Engineer: The most distinctive residue at this site is a target tryptophan, with a leucine and a phenylalanine just along the chain. The protein is a HAD domain-containing protein from Chitinibacteraceae, and the binder is a 79-residue minibinder.

Target sequence: MDPKSSIFIYLDFDGVLHQDGEPAIDENGRLCKNPNLFCWLDDLQHVLNDFEDVRIIVSSDWRRLFEDETLIRLLGNVGSRFSGVVECTNSERYVEILQDASNRKIIYWLAIDDHESIEVAAPSDERLIFCRPDKGIGELAKQEELKQKIRALQKKIQSP

Starting binder: RASLREYQRRAIDRLIRTDPVFQSSENRELVERFLSLLSNYEENPGELAELLASLSEKEKEIIREVEKALNRVEAVYEQ

Structure prediction before any mutation:
């Protein structure tokens, strides 16, 4: 498989695979748990089940905290699609993704993200899928948007 | 197996190295004070509350990111 003909998804976690919650410290100095972490991972898996050659590059701030092995484990059933992380820079999320795709020479990619820089750019860039932070990829309209955009890229790959 | 506290320290060290907001010595000092007070909460719960009440809006954002990091590590550790 030629990596340049593969489809890559730049995948955010917070606001995409689960709702981003405000952290709090309880009365005993302990951090409050979020029981819904990764609750929309199965929705992503369901979408991707029809697309064997789709790879994942992690763009989430979770990449600043954890090694690749941990990120792969967190991704569960889609972890086999893991192809790396976005290099950490001083740039806004959208610019970080553009730089990473350029550095990797990736032609066919999408980004799924709730960051403000993605929201602002999405009307002008069809590669971007902006998620509402409280619904993420759990939103059926976003799942359908992802499917349609993957199919569109597959057509481009088949008819270069 | 390393303890939760050890994993949290490693993750915070990694965050400090990779996120430009922590290149400021003032921000790193704030984070270290927060972590110290959190670690010693049982001994001095009022001091943590006083620190948190004294934060500027920018300092609150910095501490919120550290709190998120600690929570993410705890979630991973429990798996």
């Amino acid at each position: 498989m030629d990596p340049k003909s593969s489809i890559f998804i730049y995948l955010d976690f917070d606001g995409v695979l689960h709702q981003d919650g405000e952290p709090a410290i309880d009365e005993n100095g302990r951090l409050c748990k979020n029981p819904n972490l990764f609750c929309w991972l199965d929705d992503l898996q369901h979408v991707l089940n029809d697309f064997e050659d789709v790879r994942i590059i992690v763009s989430s701030d979770w990449r600043r905290l954890f090694e690749d092995e941990t990120l792969i484990r967190l991704l569960g059933n889609v972890g086999s699609r893991f192809s790396g992380v976005v290099e950490c820079t001083n740039s806004e999320r959208y610019v970080e993704i553009l730089q990473d795709a350029s550095n990797r020479k990736i032609i066919y990619w999408l980004a799924i993200d709730d960051h403000e820089s993605i929201e602002v750019a999405a009307p002008s860039d069809e590669r971007l899928i902006f998620c509402r932070p409280d619904k993420g990829i759990g939103e059926l309209a976003k799942q359908e948007e992802l499917k349609q955009k993957i199919r569109a890229l597959q057509k481009k790959i088949q008819s270069p | 197996r390393a303890s939760l506290r050890e994993y949290q320290r490693r993750a915070i060290d990694r965050l400090i190295r990779t996120d430009p907001v922590f290149q400021s010595s003032e921000n790193r000092e704030l984070v270290e004070r927060f972590l110290s007070l959190l670690s010693n909460y049982e001994e001095n719960p009022g001091e943590l509350a006083e620190l948190l009440a004294s934060l500027s809006e920018k300092e609150k954002e910095i501490i919120r990111e550290v709190e998120k990091a600690l929570n993410r590590v705890e979630a991973v550790y429990e798996q």

Analyst: That tryptophan is W62, and its neighbours are L65 and F66. The binder faces the site with helices 1, 2 and 4. None of these binders has been made or assayed, so all structures and binding effects are predictions.

Engineer: What does L15V do in binder helix 1?

Analyst: The mutant is predicted to bind worse. Leucine lies against target R64 and L65, while valine reaches only L65. Binder A11 and R14 also lose contact with L65, and R14 with R64, so the shorter side chain seems to loosen the whole patch.

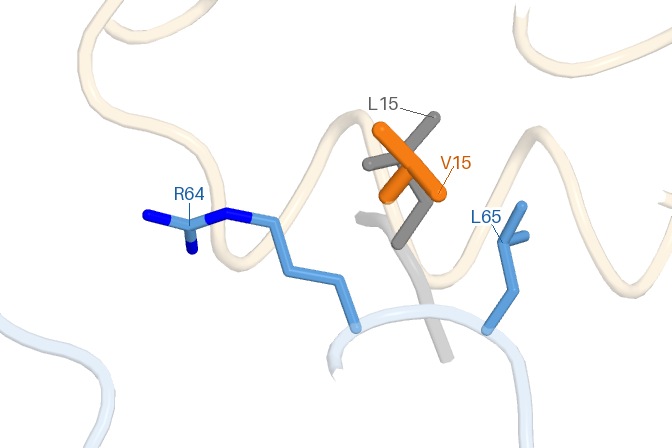
Binder L15V beside target R64 and L65, with the old side chain gray, the new one orange and target residues blue. The close-ups each come from a single predicted structure, whose polar contacts are dashed; the description keeps to bonds found in a majority of the models.

Engineer: And L70I, in helix 4?

Analyst: Predicted affinity is about the same. Both isomers rest against target L31, which apparently accepts either shape. The parent, our best design so far, stays as it is.

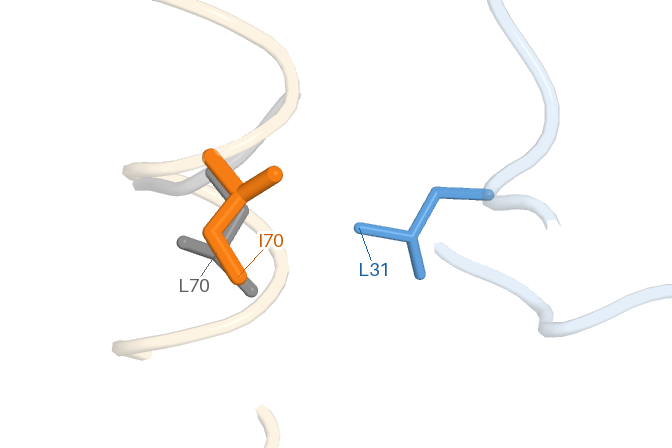
L70I shown with target L31.

Engineer: What about A69P, one position earlier?

Analyst: It is predicted to weaken binding greatly. Proline still meets target L65, as alanine does, though binder E67 loses target P23. Proline lacks the amide hydrogen that a helix needs, so strain in helix 4 is the likely cause.

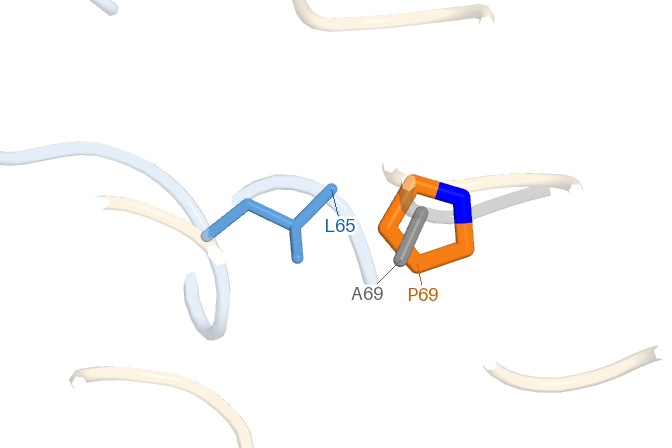
A69P next to target L65.

Engineer: How does R64Q in the binder's helix 4 fare?

Analyst: Binding is predicted to change little. The arginine leans on target P23, whereas glutamine only grazes it, suggesting that this contact contributes little.

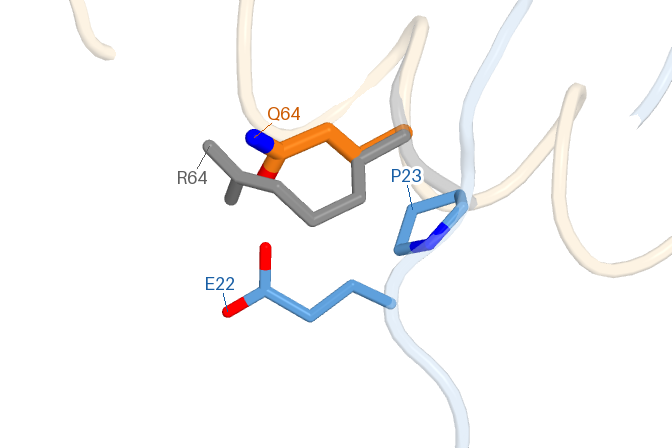
Binder R64Q with target E22 and P23.

Engineer: What happens with R72Q, further along that helix?

Analyst: Predicted affinity holds steady. Arginine forms a salt bridge with target D14 and lies against W62, L65 and F66. Glutamine keeps only W62 and L65, and binder E67 loses target L31. Binder K68 takes up a salt bridge with D14, which may compensate.

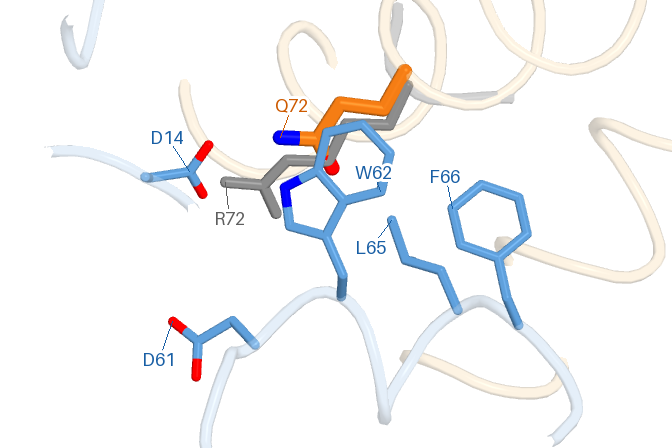
R72Q among target D14, D61, W62, L65 and F66.

Engineer: And N71W+V73Y together?

Analyst: Predicted affinity decreases sharply. Position 71 trades a hydrogen bond to the backbone of target C32 for contact with N34 and L37, while tyrosine meets target F66 as valine does. Binder E74 gains target L31, but E67 loses it, and A11 and L15 lose target L65 and R64 respectively. The added bulk may shift the binder, though neither substitution can be blamed individually.

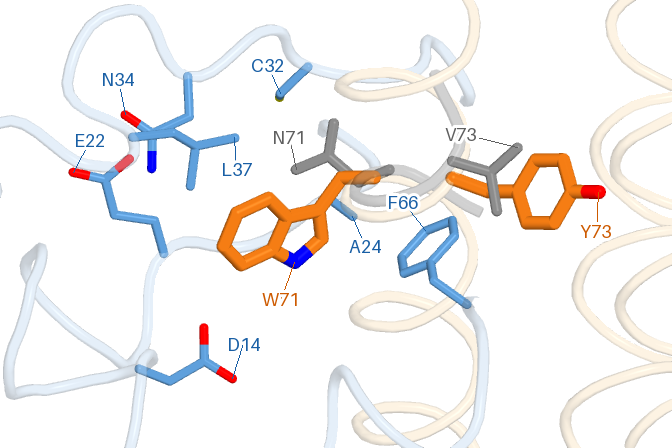
N71W+V73Y with target D14, E22, A24, C32, N34, L37 and F66.

Engineer: What does Y41T do in helix 2?

Analyst: It is expected to leave affinity much as it is. Tyrosine hydrogen-bonds to the backbone of target E27 and covers the E27 to G29 stretch. Threonine merely brushes N28 and G29, so the ring looks dispensable.

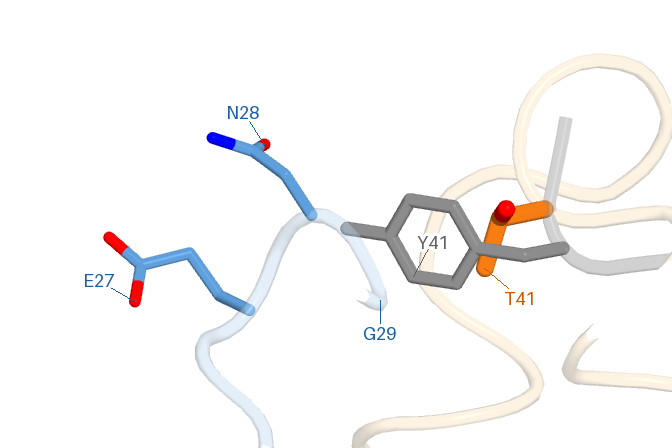
Y41T by target E27, N28 and G29.

Engineer: What about A75Q, late in helix 4?

Analyst: This mutant is predicted to bind about as well as the parent. Alanine hardly reaches target L37, while glutamine contacts K33, N34 and L37 and hydrogen-bonds to the N34 backbone. Binder R14 gains a hydrogen bond to the target R63 backbone but loses its salt bridge with target E67. The binder's own E67 loses target P23 and L31, so gains and losses may cancel.

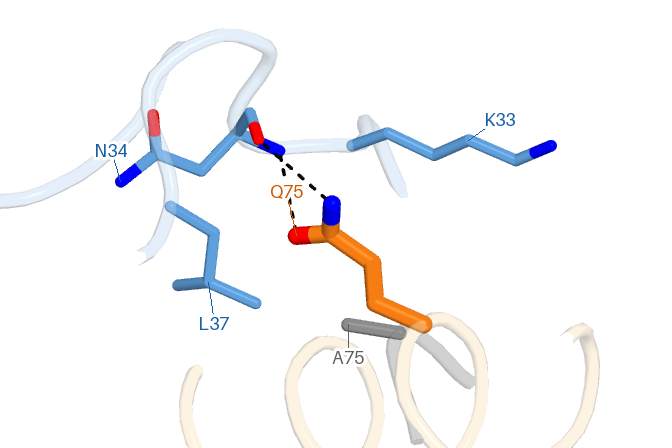
A75Q with target K33, N34 and L37.

Engineer: And T18S, in helix 1?

Analyst: No real change in affinity is predicted. Serine loses threonine's contact with target C88 but keeps the hydrogen bond to target R64, which comes from the binder's backbone and needs no methyl group.

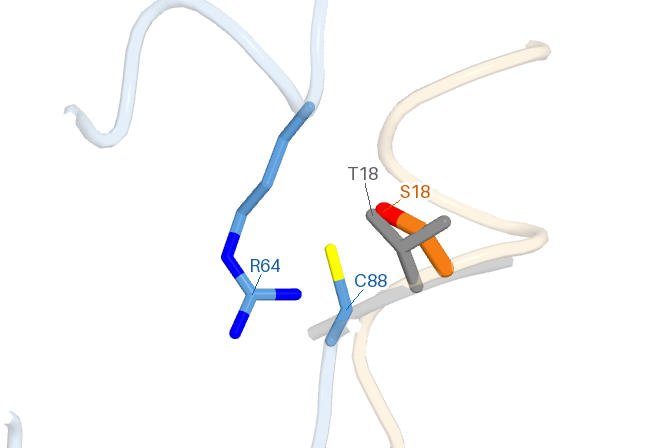
T18S between target R64 and C88.

Engineer: Does Q79E, at the binder's C terminus, matter?

Analyst: Predicted binding is essentially unchanged. Glutamine skims target L74 and glutamate skims R73, without forming a salt bridge.

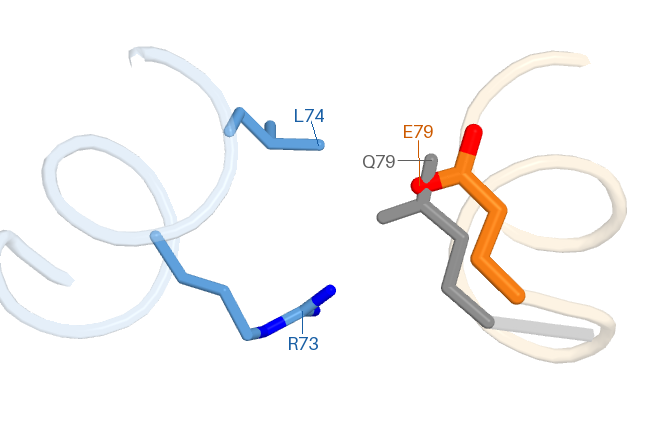
Q79E near target R73 and L74.

Engineer: What about its neighbour, with E78A?

Analyst: Affinity is expected to stay level. Glutamate pairs with target K33, and alanine has no lasting contact, although binder R14 picks up target F66. Salt bridges at an interface's edge often add little, because water competes for both charges.

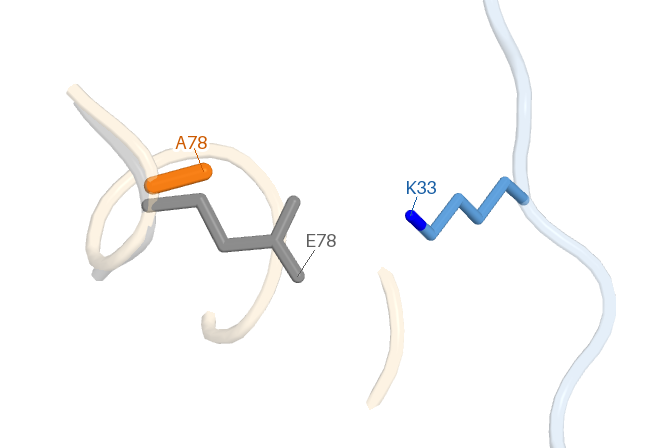
E78A with target K33.

Engineer: How does R72I compare with the parent?

Analyst: It is predicted to strengthen binding, and becomes the new parent. Isoleucine gives up the bridge to target D14 but keeps W62, L65 and F66. Since glutamine here is neutral, the gain probably comes from a nonpolar side chain suiting this hydrophobic patch, rather than from removing the charge alone.

Binder R14 also gains target F66 and a hydrogen bond to the R63 backbone, and binder L15 forms a main-chain hydrogen bond with target R64. Binder E67 loses target P23.

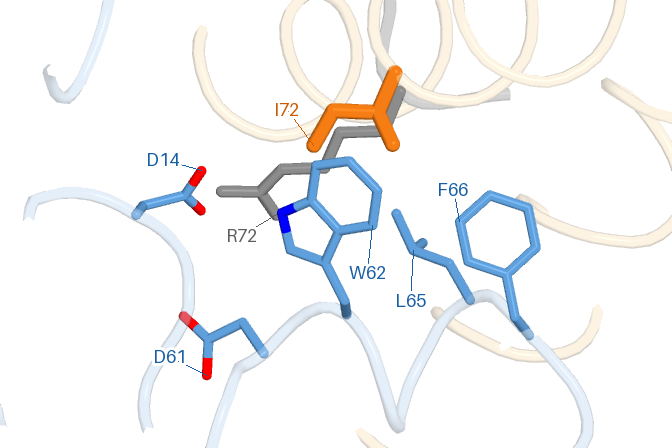
R72I among target D14, D61, W62, L65 and F66.

Engineer: On that parent, what does P20S do in the loop after helix 1?

Analyst: Predicted affinity increases, so the serine is carried forward. Proline only rests against target N90, whereas serine keeps that contact and adds a hydrogen bond. That polar pairing plausibly explains the gain, even though binder T18 loses some contact with target R64.

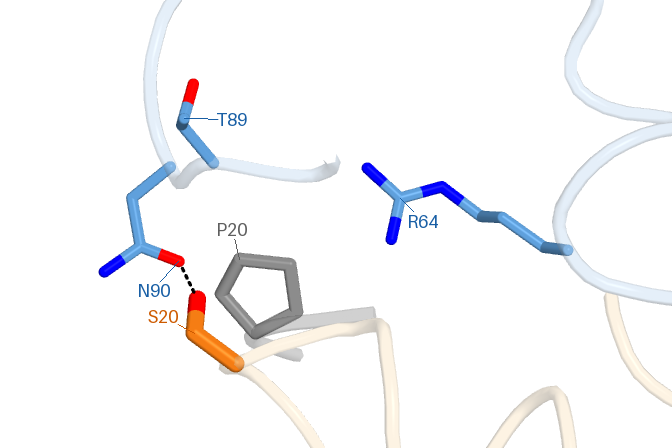
P20S with target R64, T89 and N90.

Engineer: And E67I+N71A, in helix 4?

Analyst: The pair is expected to enhance affinity, and both join the parent. By now binder E67 has no stable partner, while isoleucine settles against target P23, A24 and I25, a nonpolar stretch that should suit it. Position 71 makes only glancing contacts before and after.

Elsewhere, binder T18 and S20 add hydrogen bonds to target R64 and N90 respectively, and binder R64 pairs with target E22. Binder R14 loses a hydrogen bond to the target F66 backbone, and L15 loses target L65. The two substitutions arrive together, so the credit cannot be divided.

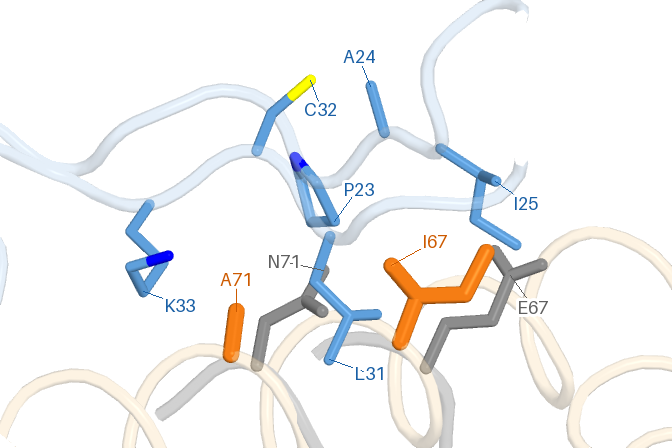
E67I+N71A with target P23, A24, I25, L31, C32 and K33.

Engineer: What does Y41F do in this setting?

Analyst: It is predicted to make little difference. Phenylalanine keeps target N28 and G29 but lacks the hydroxyl that bonds to the E27 backbone. As with threonine, that bond appears expendable.

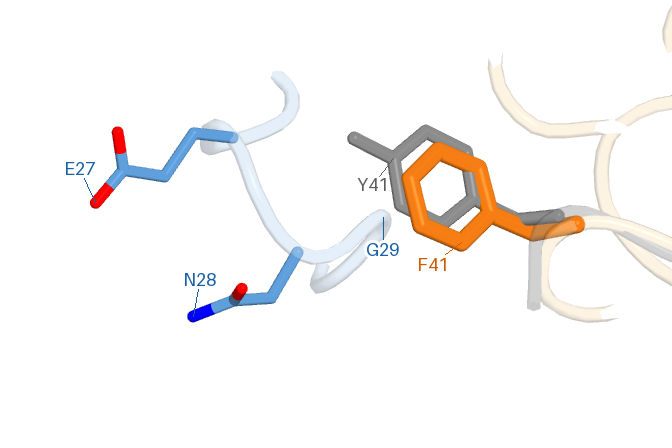
Y41F by target E27, N28 and G29.

Engineer: And L38F+Y41F, both in helix 2?

Analyst: Predicted affinity again matches the parent's, so neither is kept. F38 retains leucine's contact with target I25 and adds L31, which binder E74 also meets. F41 behaves as it does alone, and the extra contacts bring no evident benefit.

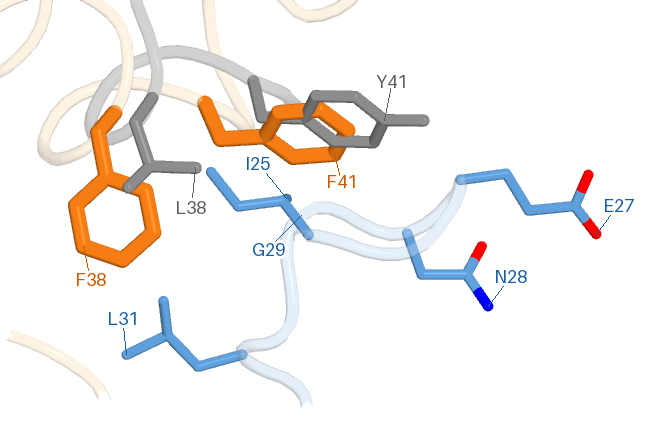
L38F+Y41F with target I25, E27, N28, G29 and L31.

Engineer: Which design comes out best overall?

Analyst: The one carrying P20S+E67I+N71A+R72I, which is predicted to bind far better than the start, with a confidently modelled interface.

Final binder: RASLREYQRRAIDRLIRTDSVFQSSENRELVERFLSLLSNYEENPGELAELLASLSEKEKEIIREVIKALAIVEAVYEQ

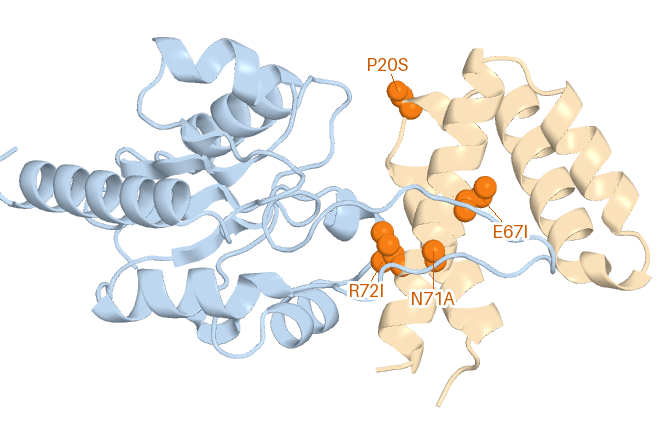
The final complex, with the target pale blue, the binder pale orange and the side chains that differ from the start as orange spheres.

Engineer: So what does this target want from a binder?

Analyst: The predictions favor nonpolar side chains from helix 4 against target W62, L65 and F66: isoleucine at 72, flanked by A69, V73 and V76. They also favor isoleucine at 67 against target P23 to I25, at least when paired with alanine at 71. In helix 1, leucine at 15 is preferred to valine beside target R64, while R14 and T18 supply hydrogen bonds to target R63 and R64. Just beyond, serine at 20 suits target N90.

Binder positions 41, 64, 75, 78 and 79 tolerate the changes tried, and extra contacts alone do not ensure a predicted gain. The things to avoid are proline at 69, valine at 15, and the bulky pairing of tryptophan at 71 with tyrosine at 73.